The starting design is a 92-residue minibinder against an actinomycete kinase, which it meets mainly through its first and fourth helices and adjoining loops.

Target sequence: MPTRTACSRPEPERPRAPEAMRPEEVEALVRARPWADHSGARELVRAFPDRLRTVLERWDLTVVRAFAEGAGLPVLEVVGRASGPAVLKLGGHGADLSQQVRVLQAADGRGFVRVLEHDEEQDAVLLEKLGPTLFRTVPDPVEQAAHLAALLPAAWALPTECAEILEPGAKARGLLVLVDGALAVESEPAESGGERPGLGTRHRDVLERARELALALIEEPAAELVLVHGDPHAGNALRRGEEHVLIDPDGFLGEREYDAGVALRDHQQMIDVLERSDGPGAGRRRHAQLVASTADQLGLEEERVAAWAHLERVTTGVHLHRLGWRDEGEAWLRTARAVLS

Starting sequence: SDVTLEQLFLALAVIVESDMLDEDEFEEFLEKFAKPIFRKYAKKNGMSDEEGDEMLEEFKELYEKGELNSSDSIDGQMMTKKHAISIVSQFL

Predicted structure:
């Protein structure tokens, strides 16, 4: 923490008001969203200024910065007179914060970010401000995976009464729908004109394997269900002091192997590098070792972890294609092929 | 696997915002995290370390001016943290 000033915390340095964002600037960002003029979003956009100002006044907050977050409303870095530095989230566009908040409140800071305030009527939550993501603090993918895996038990220890209840097998069936949709795409337009083999033709092998695995998971459901995080990746673990904690839990009732599989889904670059540098099969063997070590670390069924990892990798590639990130979608599916055993 | 410079810029912007860096932390991010990444990107594209450092300076300038931010999109979709991590990983 380099500073030229004396190390105390004098009040004269706190007013950085010229750099603060005005509420009108945040409101303008919401109006500029690609979805802002869609008929389903008009009420959300119209109501947003009053929601924002209500929450800012209620919790005595000043907005420091606004950040994009997927398709939703901006995430706000704020400073409160009572809270100090914090993060403000508002739900509403495709996302209701209530389930996330239920999980975070049950955790009460143990392995997760702390909730400072929650306004259910405004669908707003104030969170402690944390440090950088695990992705940046532990960039080595093997070390990163071990750190991430070590965080998962904090979710699994939470009361199952806090979990969203899904229909039996809903996660595997949902992934199966995506896989079957991709398999059905037998041709697609070429950039040069005409037709080329579609996703379902080019990647039939990985898609058919994913389909087999999804059906097996549906037919043999896990005997024990817990509250799972649901989206554990290195971007959803943030530094708090010397440790990392989880953020953004989906918080549904599921099997532990699902979380582990999601956590192992994202090592495609390591796999690609090994396949190029060490030859065919090197990435597959390294991935298998990582699955085995993770399953052993957490006391899980290795084959189920591997199945969820494959399903999530394949469906991520399919989803990227649907979003128009075609080269990235191809890379994910190529990696899924490389690790097939 | 053919990441464009524009995609790398956007992915790094998403990571900066994800980490909510202050001004001093951003300078450290540029020197310790982003600089090696741009040098590796340059190398993969047949460019020099100096050209990689020029890309770093362009990223810094665009980001500080507000002309590059995480809300930029391709085909109407913003880049998620997960996607940004996937892109940046290729150059670690």
């Amino acid at each position: 923490m380099p500073t030229r000033t004396a190390c105390s915390r004098p009040e004269p340095e706190r007013p950085r008001a010229p750099e603060a964002m005005r509420p009108e600037e945040v409101e303008a960002l919401v109006r500029a969203r690609p979805w802002a003029d869609h008929s389903g979003a008009r009420e959300l956009v119209r109501a947003f200024p009053d929601r924002l100002r209500t929450v800012l006044e209620r919790w005595d907050l000043t907005v420091v910065r606004a950040f994009a977050e997927g398709a939703g409303l901006p995430v706000l870095e704020v400073v409160g007179r009572a809270s100090g530095p914090a993060v403000l989230k508002l739900g509403g566009h495709g996302a209701d914060l209530s389930q996330q908040v239920r999980v975070l409140q049950a955790a009460d800071g143990r392995g997760f970010v702390r909730v400072l305030e929650h306004d259910e009527e405004q669908d707003a939550v104030l969170l402690e401000k944390l440090g950088p993501t695990l992705f940046r603090t532990v960039p080595d993918p093997v070390e990163q995976a071990a750190h991430l895996a070590a965080l998962l038990p904090a979710a699994w220890a939470l009361p199952t009464e806090c979990a969203e209840i899904l229909e039996p097998g809903a996660k595997a069936r949902g992934l199966l729908v995506l896989v079957d949709g991709a398999l059905a795409v037998e041709s697609e337009p070429a950039e040069s004109g005409g037709e080329r083999p579609g996703l379902g033709t080019r990647h039939r092998d990985v898609l058919e394997r994913a389909r087999e695995l999804a059906l097996a998971l549906i037919e043999e459901p896990a005997a024990e269900l817990v509250l799972v995080h649901g989206d554990p990746h290195a971007g959803n673990a943030l530094r708090r002091g010397e440790e990392h904690v989880l953020i953004d839990p989906d918080g549904f009732l599921g099997e532990r192997e699902y979380d582990a599989g999601v956590a192992l889904r994202d090592h495609q670059q390591m796999i690609d590098v090994l396949e190029r540098s060490d030859g065919p099969g090197a990435g597959r063997r390294r991935h298998a070792q990582l699955v085995a070590s993770t399953a052993d670390q957490l006391g899980l069924e290795e084959e189920r972890v591997a199945a969820w990892a494959h399903l999530e990798r394949v469906t991520t590639g399919v989803h990227l294609h649907r979003l128009g990130w075609r080269d990235e979608g191809e890379a994910w599916l190529r990696t899924a092929r490389a690790v097939l055993s | 696997s053919d990441v464009t410079l524009e995609q790398l810029f956007l992915a790094l912007a998403v990571i900066v915002e994800s980490d909510m860096l202050d001004e001093d932390e951003f300078e450290e991010f540029l020197e310790k995290f982003a600089k090696p990444i741009f040098r590796k990107y340059a190398k993969k594209n047949g460019m020099s370390d100096e050209e990689g450092d020029e890309m770093l300076e362009e990223f810094k300038e665009l980001y500080e001016k507000g002309e590059l931010n995480s809300s930029d999109s391709i085909d109407g979709q913003m880049m998620t943290k997960k996607h940004a991590i996937s892109i940046v990983s290729q150059f670690l």

Binder residues cluster around target Phe135, in a helix, and Trp325, in a loop, while the segment after helix 1 lies against the target's strands. All structures and binding effects described here are computed predictions, not experimental findings. Each round modifies the template, the best design so far, and its substitutions are carried forward only where stated.

## Round 1: Leu10→Phe and Leu92→Lys

Leu10 in helix 1 has no steady target contact, while terminal Leu92 rests on target Phe135. The variant's predicted affinity is lower than the template's. Phe10 remains unengaged, and Lys92 keeps Phe135 while hydrogen-bonding to the backbone of target Pro139. These contacts do not explain the decline.

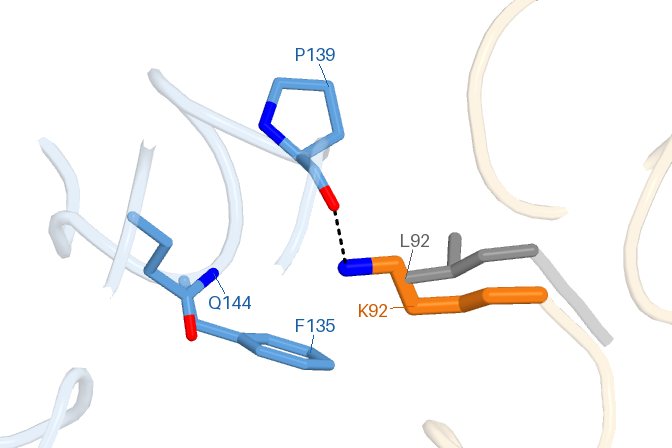
Leu92→Lys, with the old side chain gray, the new one orange, and target Phe135, Pro139 and Gln144 blue. Dashes in these pictures mark polar contacts in a single prediction; the text goes by what most predictions agree on, which may be fewer bonds.

## Round 2: Gln7→Lys and Ile85→Met

Gln7 in helix 1 contacts target Trp325, and Ile85 in helix 4 contacts target Phe135. The variant shows better modelled binding and becomes the template. In a shifted pose, both contacts persist, Lys7 adds salt bridges to target Asp327 and Glu328, and Met85 reaches target His233 and Gly235. Charge pairing and methionine's longer reach may both contribute.

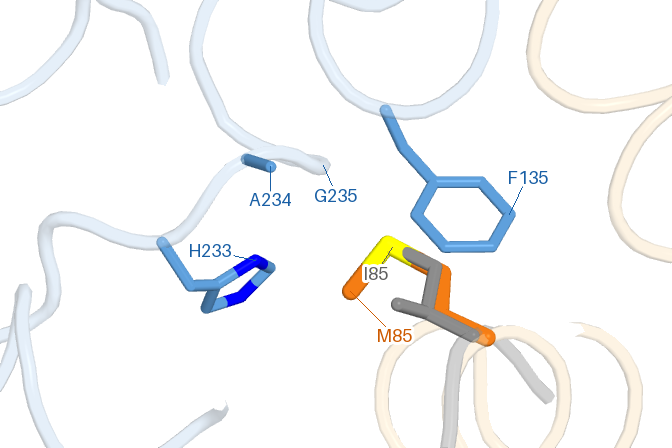
Ile85→Met with target Phe135, His233, Ala234 and Gly235.

## Round 3: Met20→Gly and Lys81→Leu

Loop residue Met20 nestles against target Phe67, Glu77, Val87 and Lys129; Lys81 in helix 4 hydrogen-bonds to target Glu69 and Gly235. Incorporating these substitutions is expected to reduce affinity. The pose moves, Gly20 only grazes the strands, and Leu81 touches Gly235 but makes neither hydrogen bond. Lost packing and lost polar contacts are both plausible causes.

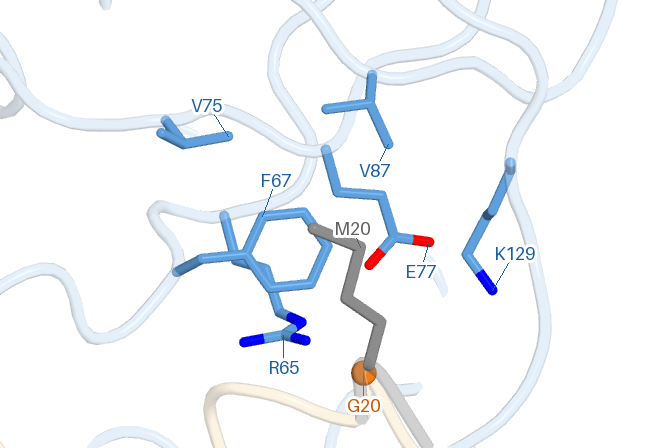
Met20→Gly with target Arg65, Phe67, Glu77, Val87 and Lys129.

## Round 4: Met79→Gln and Ile87→Trp

Loop residue Met79 lies against target Trp325 and shares a backbone hydrogen bond with target Gly70; Ile87 in helix 4 brushes target Glu328. The variant is predicted to bind far less tightly than the template. Trp87 meets Trp325 and Glu328, but the binder shifts and its Lys7, Gln77 and Gln79 no longer pack against Trp325. The bulky ring may displace these neighbors, and polar glutamine may suit the aromatic surface poorly.

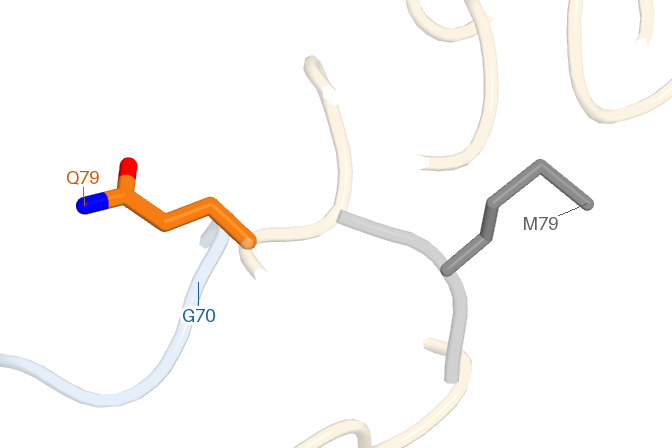
Met79→Gln near target Gly70, with the old binder overlaid on the new pose.

## Round 5: Gln77→Lys and Met85→Glu

Binder loop residue Gln77 contacts target Leu323 and Trp325, while Met85 spans target Phe135, His233 and Gly235. The computed verdict on binding is unfavorable. Lys77 keeps Trp325 and hydrogen-bonds to the target backbone at Gly324 instead of Leu323; Glu85 retains only Phe135. A carboxylate probably fits poorly where methionine packs, although its effect is not isolated.

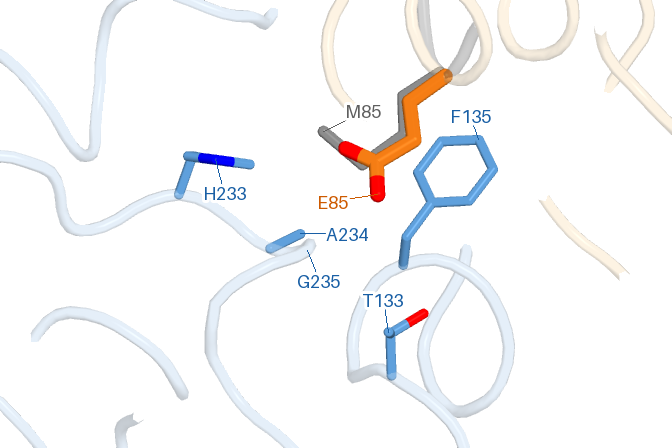
Met85→Glu with target Phe135, His233 and Gly235.

## Round 6: Asp72→Lys and Thr80→Asn

In the loop before helix 4, Asp72 has no stable target partner and Thr80 skims target Glu69 and Gly70. Predicted affinity is higher, and the variant becomes the template. Neither new residue adds a contact, but binder Glu23 gains a salt bridge to target Arg16, and binder Ser70 a hydrogen bond to target Ala68. The benefit may be indirect, through loop conformation or overall charge.

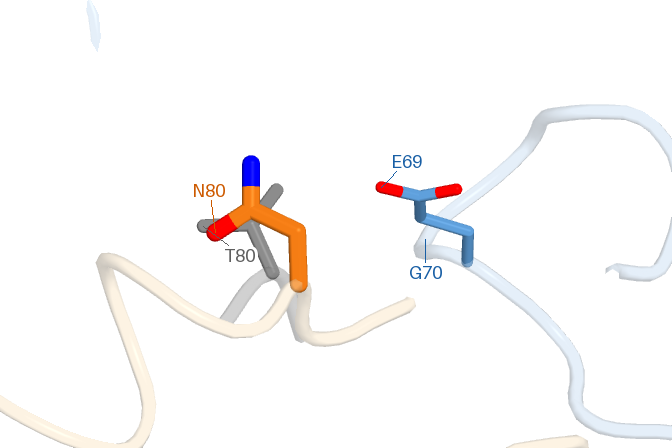
Thr80→Asn with target Glu69 and Gly70.

## Round 7: Leu21→Asp and Met78→Lys

Both loop residues hydrogen-bond through their backbones, Leu21 to target Arg65 and Met78 to target Trp325; Met78 also touches target Gly70. The variant shows much poorer modelled binding. Lys78 loses Gly70, and Asp21 leaves Arg65 for target Pro132 and a salt bridge with Arg136. This pairing may pull the loop off the strands, since the pose changes and binder Glu17 and Met20 lose contacts there.

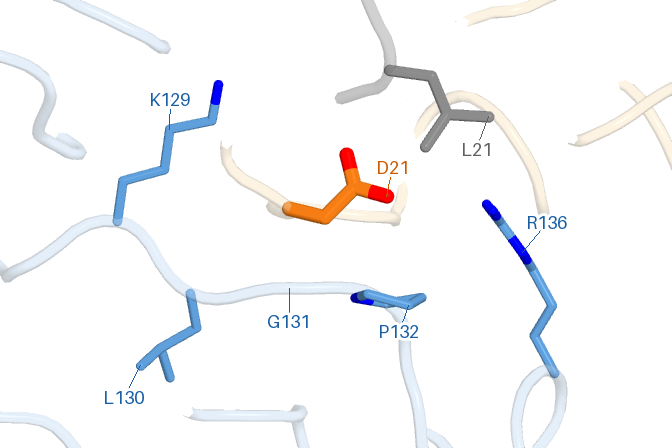
Leu21→Asp near target Pro132 and Arg136, with the old binder overlaid on the new pose.

## Round 8: Glu17→Pro and Met79→Ile

Glu17 in helix 1 leans on target Phe67, and Met79 on target Trp325. Incorporating the pair is predicted to reduce affinity sharply. Both new residues keep those partners, but binder Met20 loses target Phe67 and Glu77. Proline, lacking an amide hydrogen, may distort the helix and the following loop; a cost from branched Ile79 is also possible.

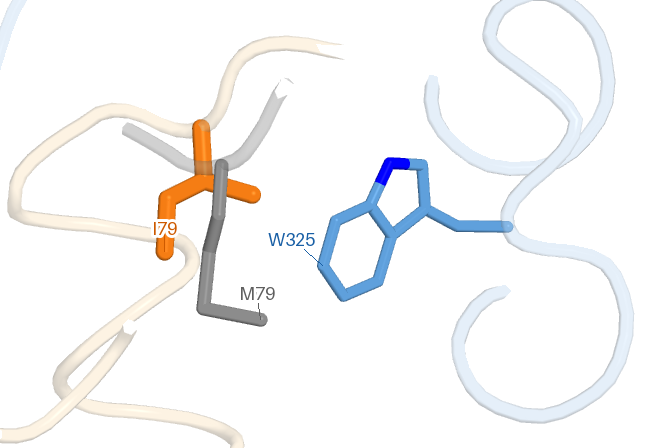
Met79→Ile with target Trp325.

## Round 9: Leu21→Val and Lys82→Val

The Leu21 backbone bonds to target Arg65; Lys82 in helix 4 forms a salt bridge with target Asp231, close to like-charged Arg265. The variant is expected to bind less tightly than the template. Val21 preserves the backbone bond, while Val82 contacts target His233 and Trp332. Losing the salt bridge may outweigh relief from repulsion, though Val21 could share the cost.

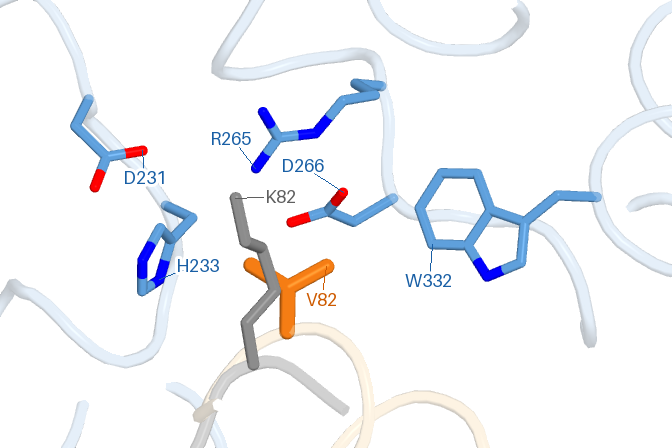
Lys82→Val with target Asp231, His233, Arg265 and Trp332.

## Round 10: Met20→Glu and Ser89→Asn

Met20 sits on the target's strands, and Ser89 in helix 4 touches target Phe135 and Gln269. Here the binding prediction is strongly unfavorable. The binder shifts, and Glu20 loses methionine's contacts while lying near negatively charged target Glu77. Asn89 hydrogen-bonds to the backbone of target Asp266, probably too little to offset repulsion and lost packing.

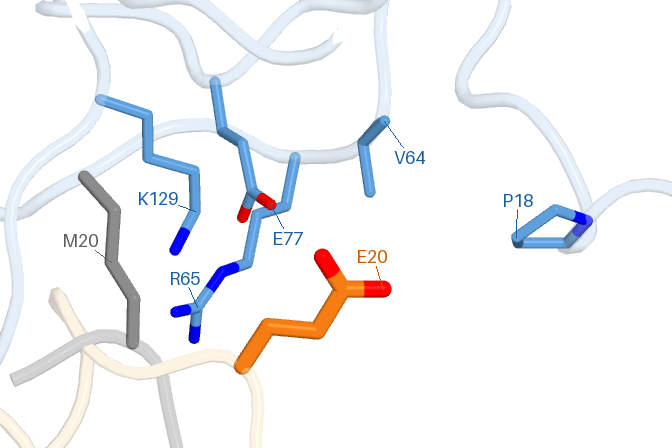
Met20→Glu near target Arg65, Glu77 and Lys129, with the old binder overlaid on the new pose.

## Round 11: Ile15→Met and Gln90→Glu

Ile15 in helix 1 contacts target Phe135, and Gln90 in helix 4 just reaches target Gln269. Computed affinity is lower than the template's. Met15 adds target Arg136 and the Glu90 backbone bonds to Gln269, but binder Asp19 loses a hydrogen bond to target Thr133. The longer methionine may disturb this neighborhood, although the contacts give no clear cause.

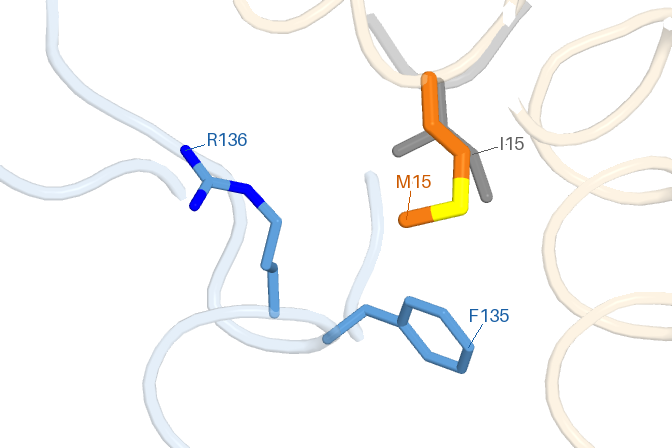
Ile15→Met with target Phe135 and Arg136.

## Round 12: Met85→Ala and Leu92→Phe

Met85 bridges target Phe135, His233 and Gly235, while Leu92 touches target Phe135 and Pro139. The variant shows far poorer predicted binding. Phe92 keeps leucine's partners, but Ala85 reaches only Phe135, and binder Lys82 loses its salt bridge to target Asp231. As in round 5, reduced packing at position 85 is a likely contributor.

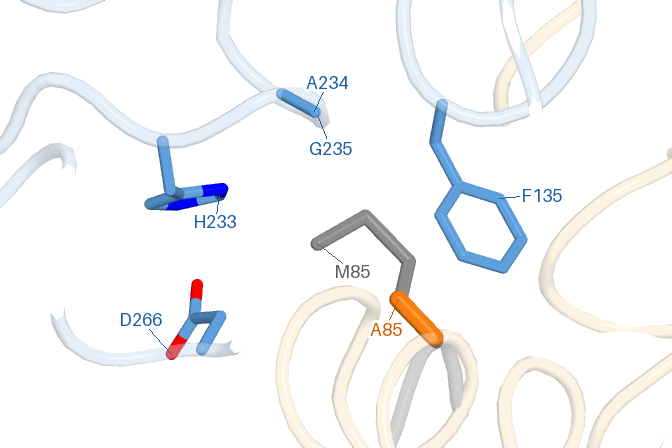
Met85→Ala with target Phe135, His233 and Gly235.

## Round 13: Lys7→Trp and Ile15→Val

Lys7 lies on target Trp325 and pairs with Asp327; Ile15 abuts target Phe135. Incorporating both substitutions is expected to reduce affinity greatly. The aromatic contacts survive, but Trp7 cannot form the salt bridge, and binder Ile74 loses its packing against Trp325. The missing charge and the smaller valine may each matter.

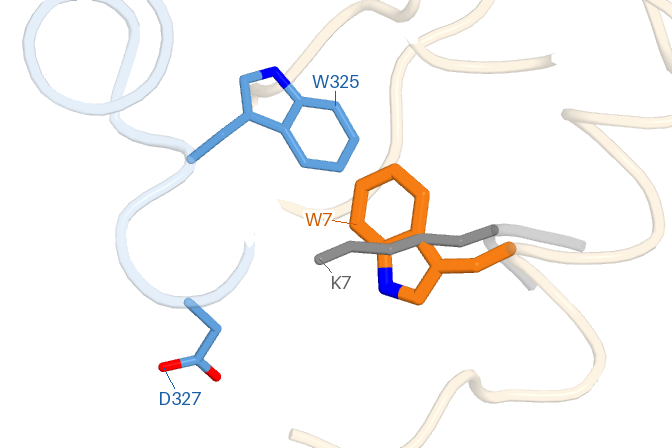
Lys7→Trp with target Trp325 and Asp327.

## Round 14: Asp2→Tyr and Gln77→Val

Asp2, in the N-terminal loop, makes no lasting target contact, while Gln77 touches target Gly324 and Trp325. The variant is predicted to bind more tightly than the template and replaces it. Tyr2 lies against target Asp327, Glu328 and Ala331, and Val77 against target Leu323 and Trp325. Replacing an acid with a ring beside acidic target residues may help, as may valine's nonpolar packing.

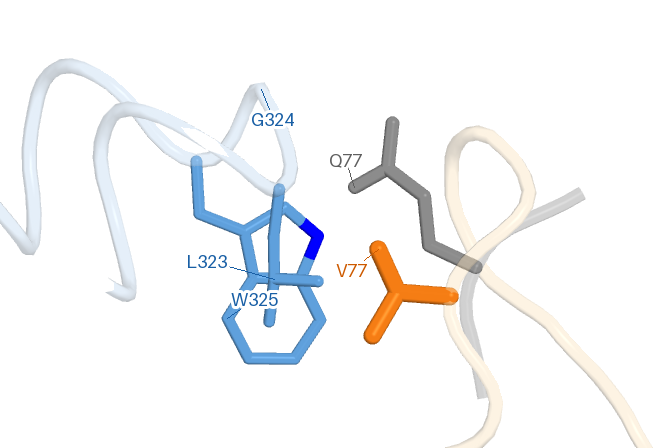
Gln77→Val with target Leu323, Gly324 and Trp325.

## Resulting design and target preferences

The best design combines Asp2→Tyr, Gln7→Lys, Asp72→Lys, Gln77→Val, Thr80→Asn and Ile85→Met. Its predicted binding is far better than the starting design's, and its interface is modelled with confidence.

Final sequence: SYVTLEKLFLALAVIVESDMLDEDEFEEFLEKFAKPIFRKYAKKNGMSDEEGDEMLEEFKELYEKGELNSSKSIDGVMMNKKHAMSIVSQFL

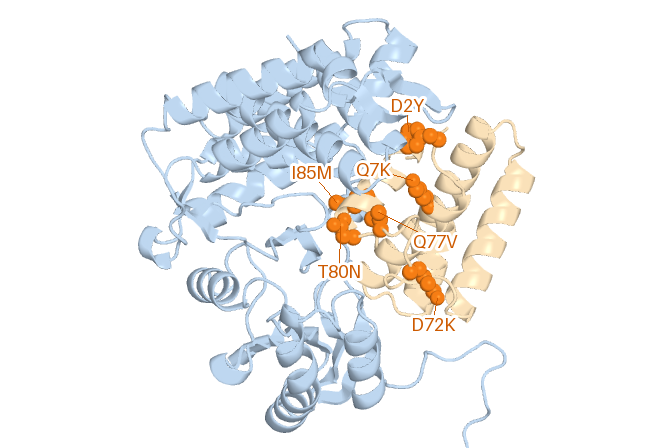
The final complex, with the target pale blue, the binder pale orange and substituted side chains as orange spheres.

Because substitutions come in pairs, preferences at single positions remain inferences. The predictions favor long nonpolar side chains at two binder positions: Met20 on the strands around target Phe67, and Met85 between target Phe135 and the His233 loop. They also favor Ile15 and Leu92 against Phe135, and Val77, Met79 and Ile87 around target Trp325. Lys7 and Tyr2 suit the patch at target Asp327 and Glu328, and Lys82 complements target Asp231. Lys72 and Asn80 are favored together despite little direct contact.

The predictions argue against acidic or very small residues at binder positions 20 and 85, removing the charge at 7 or 82, proline at 17, aspartate at 21 and tryptophan at 87. They generally favor preserving the packing around target Phe67, Phe135 and Trp325 over gaining a new contact at its expense.